# Shaping a nanobody interface against ParE

A binder to the helical face of the plasmid stabilization system protein ParE, from Weeksellaceae, meets a mixed chemical problem. Valine, leucine and alanine side chains offer a hydrophobic patch, but lysine, arginine, glutamine and glutamate lie close by, and these polar groups are costly to withdraw from water without a partner. The structures and outcomes described here are computed predictions and may not reflect real binding.

The target sequence is: MAYNVKISPVAKAEVRKAVAYYRKEASLKVAQNFVADYELTLKKIVQKPFFQIYYKDFRGLTFSKYPYIIFYQIDETNKFIFVKAVFNASQDIGKRPK

The starting nanobody is: QVQLVESGGGLVQAGGSLRLSCAASGFDVSTYHMAWFRRAPGKEREFVAAIIWFSDIAFYTDSVKGRFTISRDHAKNTVSLQMNSLRPEDTAVYYCAATQYYRNVLEAESYQYWGQGTRVTVSA

This is the structural model for those sequences.
């Protein structure tokens, strides 16, 4: 399976915001563990990209240990995975893609 | 064959600046977590800074945050550490390290590849 990953500027900013939050409110270790969970979740998507559709053609996969979800789209023709959003799934339903 | 070669170390007075560089060969720095560790005389290696391959997110140990900046140059296949406002306690051998898939980028045991180090001496 040879999918390449592209991460949107919005998703990058959302991850940076989460990292800053955990760095400030918890610790360097907790913030690093968040990024490790993000990396694991991305690897799962690359290995098996066709997870549950949440909204239109956006698919999602929740993190293992943190209450975050990666929303992404697949370009099957060109073998790309486009990460569109990374946000806290438990905080604000109105910010989820519809 | 993977190689990491550090450069830019030297002697500098307190309050000064140095820029360390790590030239990578055998892999693309944009596909690896890259880090700087340091070893002061008589001490264990300690984490200084890391940059995450998929997001350019950087982590810094508390004692260097705000003074040091880690960055990548994809065209040159290098990782750099800009060190400002240097203090005598920053005196150490600085090591560049790389890993592709480790969960804890703050620990030296997570890193697969290491450079030989470059010496930084900060005089009072």

Numbering runs sequentially along each chain and follows no antibody scheme. Each design is built from the best one so far, the incumbent, and compared with it.

## CDR3 and the polar flank

The first design combines H33N in CDR1 with N104D in CDR3. In the starting binder, H33 forms a hydrogen bond with the target's E39, and N104 rests against its Q32. After these swaps, the binder is predicted to bind more loosely, and the starting design remains the incumbent. The variant cannot be placed reliably on the target, so its contacts are unknown and neither swap can be blamed individually.

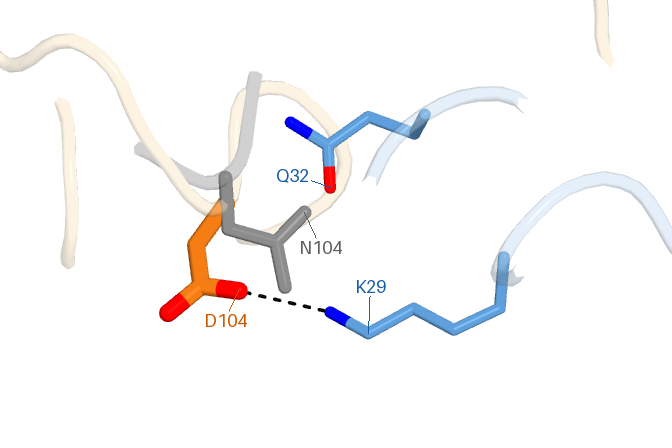
N104D near target K29 and Q32, with the old side chain in gray, the new one in orange and the target's residues in blue. These views use one predicted model apiece and draw its polar contacts as dashes; the text follows the consensus of the predictions, so the two can differ.

V105T alters the neighboring binder residue, a valine that also lies against target Q32. When this swap is modeled, the complex is destabilized, and valine stays. No dependable arrangement of the chains emerges. Threonine has nearly the shape of valine but replaces a methyl with a hydroxyl, which suggests that polarity is unwelcome here.

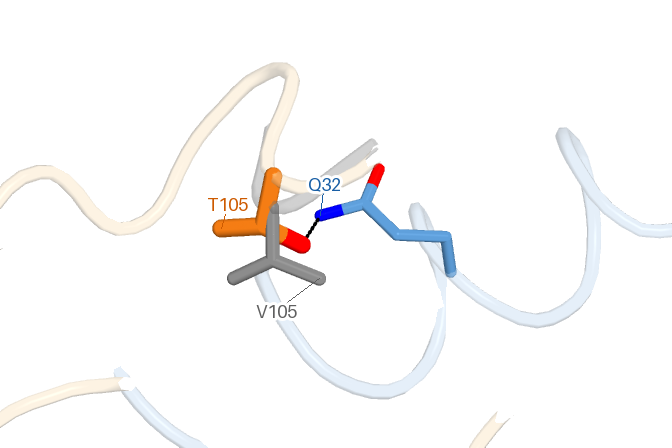
V105T beside target Q32.

Y102G removes a CDR3 tyrosine that only grazes target E39. When introduced into this binder, the swap is predicted to improve binding, and the design becomes the incumbent. Glycine's contact with E39 is just as marginal, so the contacts do not explain the gain. Losing the ring may relieve crowding, or glycine may allow a backbone conformation that suits the loop.

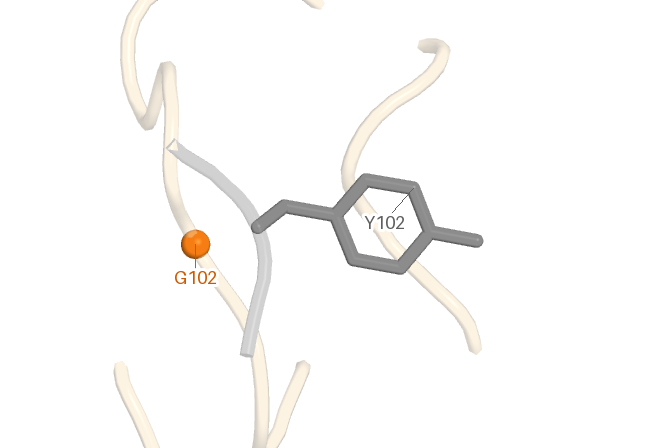
Y102G, with no target residue near enough to be drawn.

N104D is next made alone, in an incumbent whose N104 lightly brushes target K29 and Q32. Predicted affinity is approximately maintained, and the swap is not adopted. The aspartate forms a salt bridge with K29 and lies against Q32. An exposed ion pair competes with water, so its attraction may do little more than repay the cost of desolvating the charges.

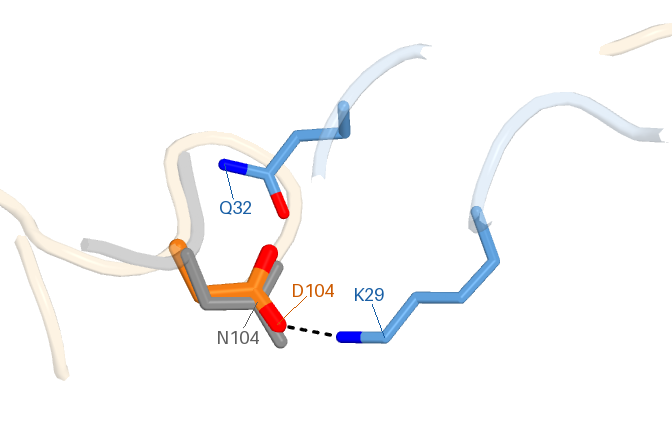
N104D with target K29 and Q32.

## CDR2 and the hydrophobic patch

F59L shrinks a binder side chain that spreads across target V19, L28, A31, Q32 and V35. As a result of this swap, computed affinity is neither clearly gained nor lost, and phenylalanine is retained. Leucine reaches only L28 and Q32, while the binder's V105 also loses its packing against Q32. The thinner contacts do not account for the unchanged outcome, although a hydrophobic group over L28 and Q32 may supply most of what this position needs.

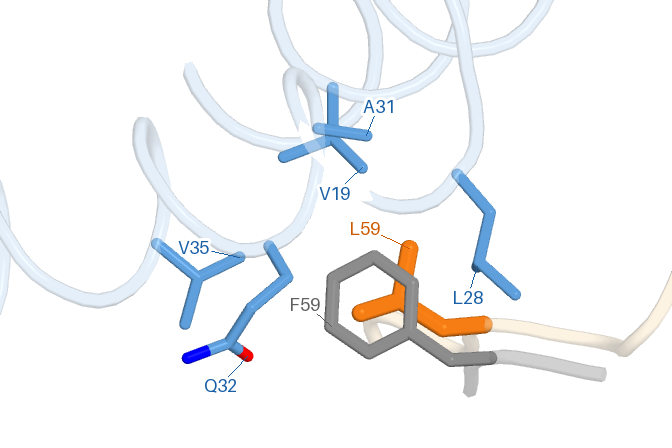
F59L among target V19, L28, A31, Q32 and V35.

F54V replaces another CDR2 ring, which in the incumbent sits against target V35, Y38 and E39. After this swap, the binder is expected to bind less tightly, so F54 stays. Valine touches target I7 and E39 but no longer covers V35 or Y38. In this setting, a short, branched side chain probably buries less of the nonpolar surface than the ring does.

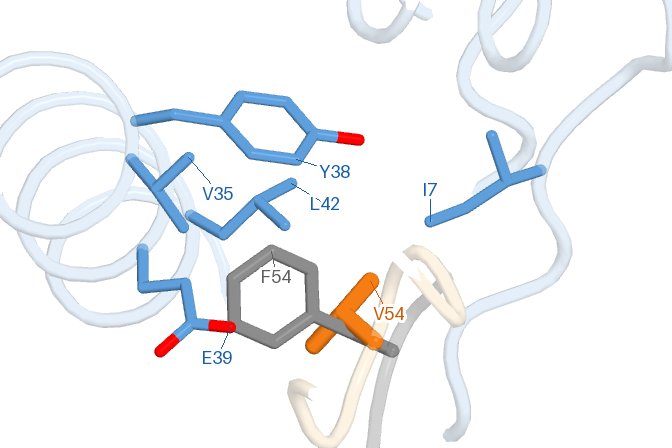
F54V with target I7, V35, Y38, E39 and L42.

I57W enlarges the binder residue that nestles against target V15, R16 and V19. When the swap is modeled, the complex is strongly destabilized, and the design is set aside. Its binding geometry is too uncertain to give new contacts. A plausible reading is that isoleucine fits closely against this helix, leaving too little room for a rigid indole.

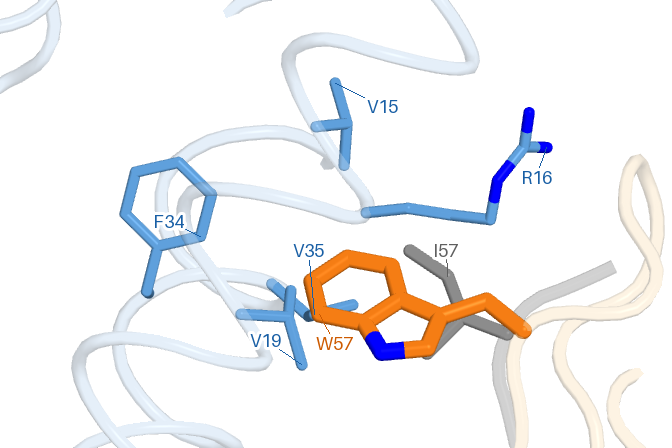
I57W laid onto the earlier design's pose, with target V15, R16, V19, F34 and V35.

D56Y exchanges a binder aspartate, in only glancing contact with target R16, for an aromatic residue. Introduced into the incumbent, it is predicted to impair binding severely and is not kept. The variant has no trustworthy placement. So light an original contact hardly explains so large a loss; the aspartate may provide longer-range attraction to the arginine or help to shape the CDR2 turn.

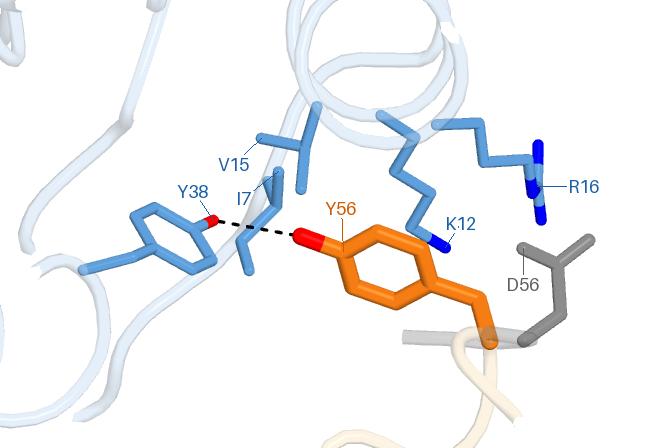
D56Y with target I7, K12, V15, R16 and Y38.

## The loops facing target E39, Q32 and R16

H33G and Y101W are made together. The binder's H33 is hydrogen-bonded to target E39, while its Y101 just reaches target K43. Relative to the incumbent, predicted affinity decreases sharply, and both swaps are discarded. No reliable complex is available to inspect. Glycine cannot make the side-chain hydrogen bond and tryptophan adds bulk to CDR3, so either swap, or both, could be responsible.

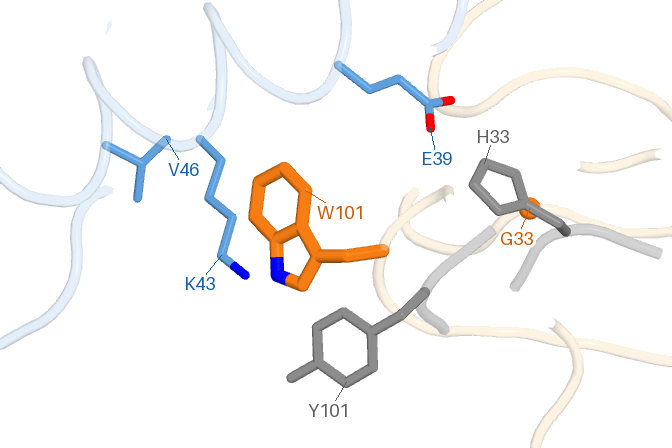
Y101W and H33G with target E39, K43 and V46.

V105N puts an amide in place of the binder valine that leans on target Q32. As a result, much of the predicted affinity is lost, and the incumbent stands. The new contacts cannot be assigned with confidence. Although asparagine could in principle hydrogen-bond to glutamine, this outcome and that of threonine both suggest a need for nonpolar packing, whether against Q32 or within the nanobody.

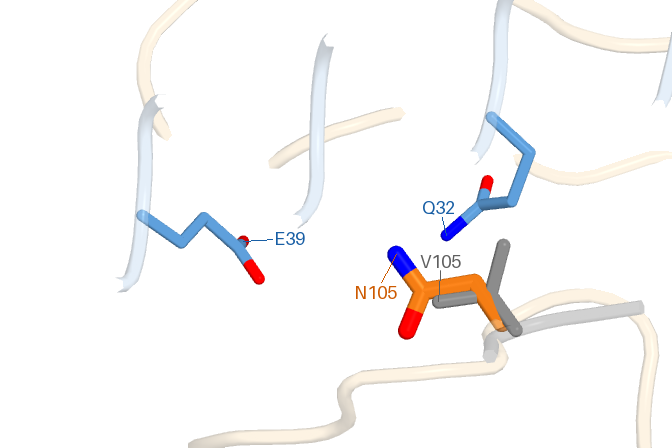
V105N near target Q32 and E39.

D56G deletes the binder side chain that skims target R16. After this swap, the binder is predicted to bind far more loosely, and aspartate is kept. The variant finds no convincing position on the target. Because glycine adds no bulk, crowding alone cannot explain the losses at position 56, and the removal of something aspartate provides seems more likely.

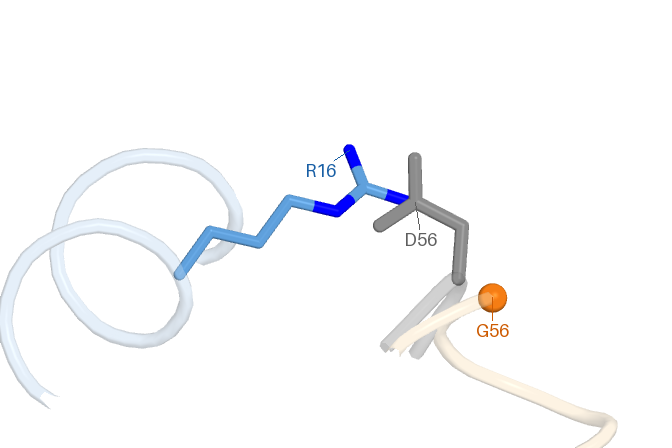
D56G beside target R16.

D56Q replaces the same aspartate, at the fringe of target R16, with a longer, neutral, polar side chain. When this is modeled, the complex is greatly destabilized, and the swap is rejected. Its contacts again remain unresolved. Tyrosine, glycine and glutamine all lack the short carboxylate, which points to its charge, its hydrogen-bonding geometry within the loop, or both.

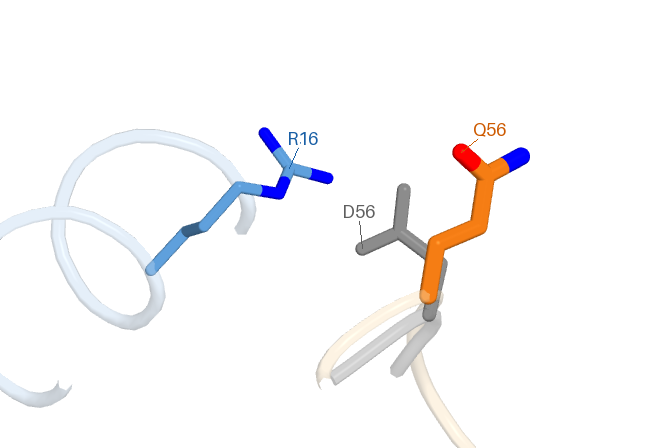
D56Q beside target R16.

## The charged rim of the site

W53A cuts back a CDR2 tryptophan that is hydrogen-bonded to target E39 in the starting design but only grazes it in the incumbent. When introduced into this binder, the swap is predicted to improve binding greatly, and it joins Y102G in the new incumbent. Alanine makes no persistent contact with the target. Elsewhere, the binder's N104 gains a hydrogen bond to target Q32, and its F54 ceases to pack against target Y38 and E39. These shifts in separate loops suggest that removing the indole lets the nanobody settle differently on the helices.

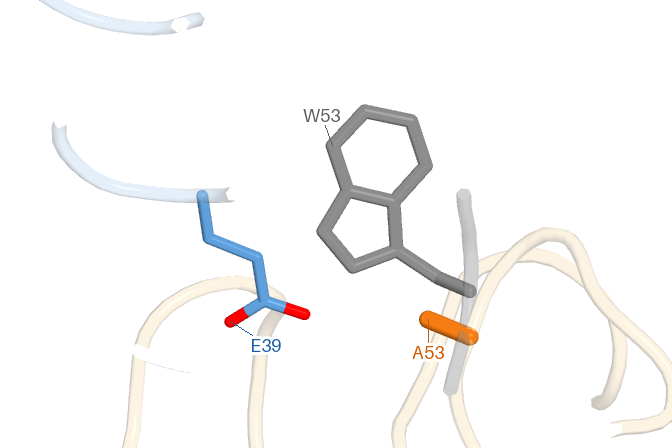
W53A near target E39.

N104D is now made in this background, where the binder's asparagine both touches target Q32 and hydrogen-bonds to it. With the incumbent as reference, expected affinity is about the same, and asparagine remains. Aspartate keeps the packing on Q32 but exchanges the hydrogen bond for a salt bridge to target K29. The two polar interactions appear to be of similar worth.

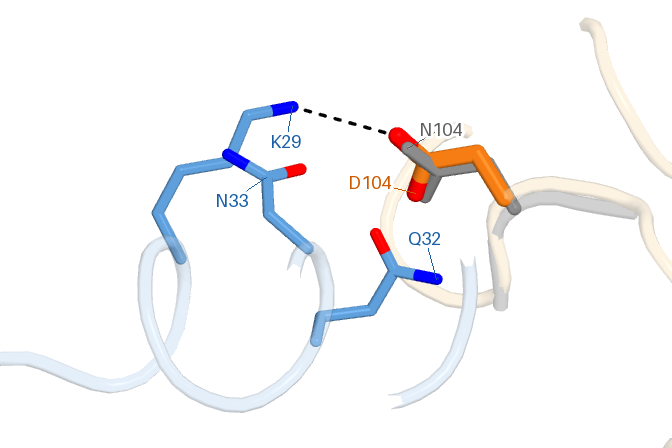
N104D with target K29, Q32 and N33.

S55L and Y101V change CDR2 and CDR3 together. The binder's S55 has no lasting target contact, whereas its Y101 now rests against target E39. As a result of the pair, predicted affinity is gained, and both swaps pass into the incumbent. Leucine lies against target K12, presumably along the hydrocarbon part of the lysine, while valine scarcely reaches E39. The benefit could come from the added packing, from reduced bulk beside the glutamate, or from both, since neither swap is tested alone.

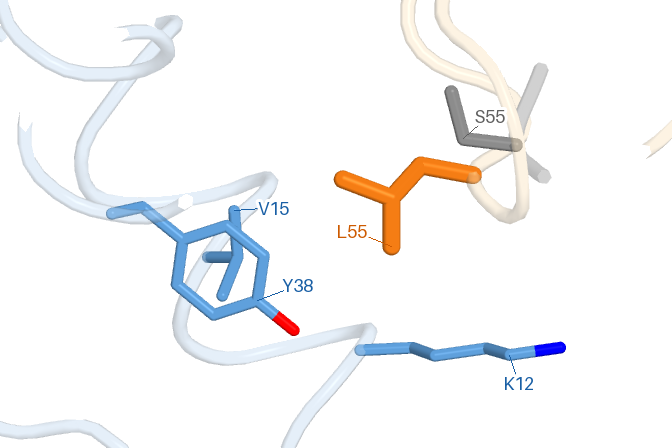
S55L with target K12, V15 and Y38.

H33N, made by itself, replaces the binder histidine that hydrogen-bonds to target E39. After this swap, the binder is expected to bind much as before, and histidine is retained. Asparagine also donates a hydrogen bond to E39, and the backbone of binder R103 gains one to target Q32. A donor therefore seems more important here than the ring. H33N and N104D are each roughly neutral in later backgrounds, so the loss when they are paired in the starting binder may reflect either their combination or that earlier context.

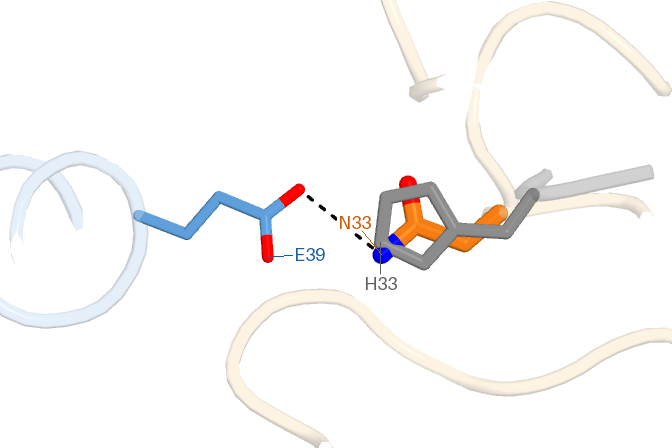
H33N beside target E39.

## The interface as a whole

The best design carries W53A, S55L, Y101V and Y102G. It is predicted to bind far better than the starting nanobody, and its interface is modeled with confidence.

Its sequence is: QVQLVESGGGLVQAGGSLRLSCAASGFDVSTYHMAWFRRAPGKEREFVAAIIAFLDIAFYTDSVKGRFTISRDHAKNTVSLQMNSLRPEDTAVYYCAATQVGRNVLEAESYQYWGQGTRVTVSA

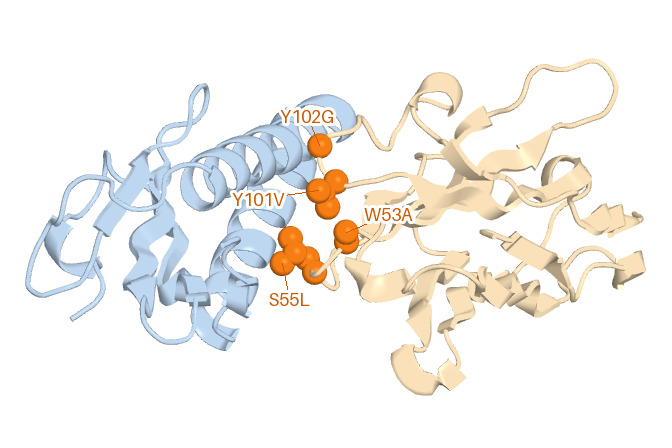
The whole final complex, with the target in pale blue, the binder in pale orange and the side chains that differ from the start as orange spheres.

The predictions favor a binder that covers the hydrophobic patch with closely fitting nonpolar side chains. Binder I57 lies on target V15, R16 and V19, binder I52 on target V35, and binder F47 and L106 on target L28. The binder's F59 spans the patch, although leucine serves about as well there. Its position 105 favors valine over polar replacements, and position 54 favors phenylalanine over valine, at least while W53 is present.

Around this core, the modeled interface pairs the target's polar groups with partners. Target E39 accepts hydrogen bonds from histidine or asparagine at binder position 33 and from the backbone of binder G102. Target R23 engages the framework through D62 and the backbone of Y60. Binder position 104 takes either asparagine or aspartate, with no clear reward for the salt bridge, whereas position 56 strongly favors aspartate despite its slight direct contact.

At the rim, the predictions favor small residues at binder positions 53 and 102, and leucine at 55 together with valine at 101. They argue against keeping the large aromatic rings at 53 and 102, placing tryptophan at 57, making 105 polar, or removing the carboxylate at 56.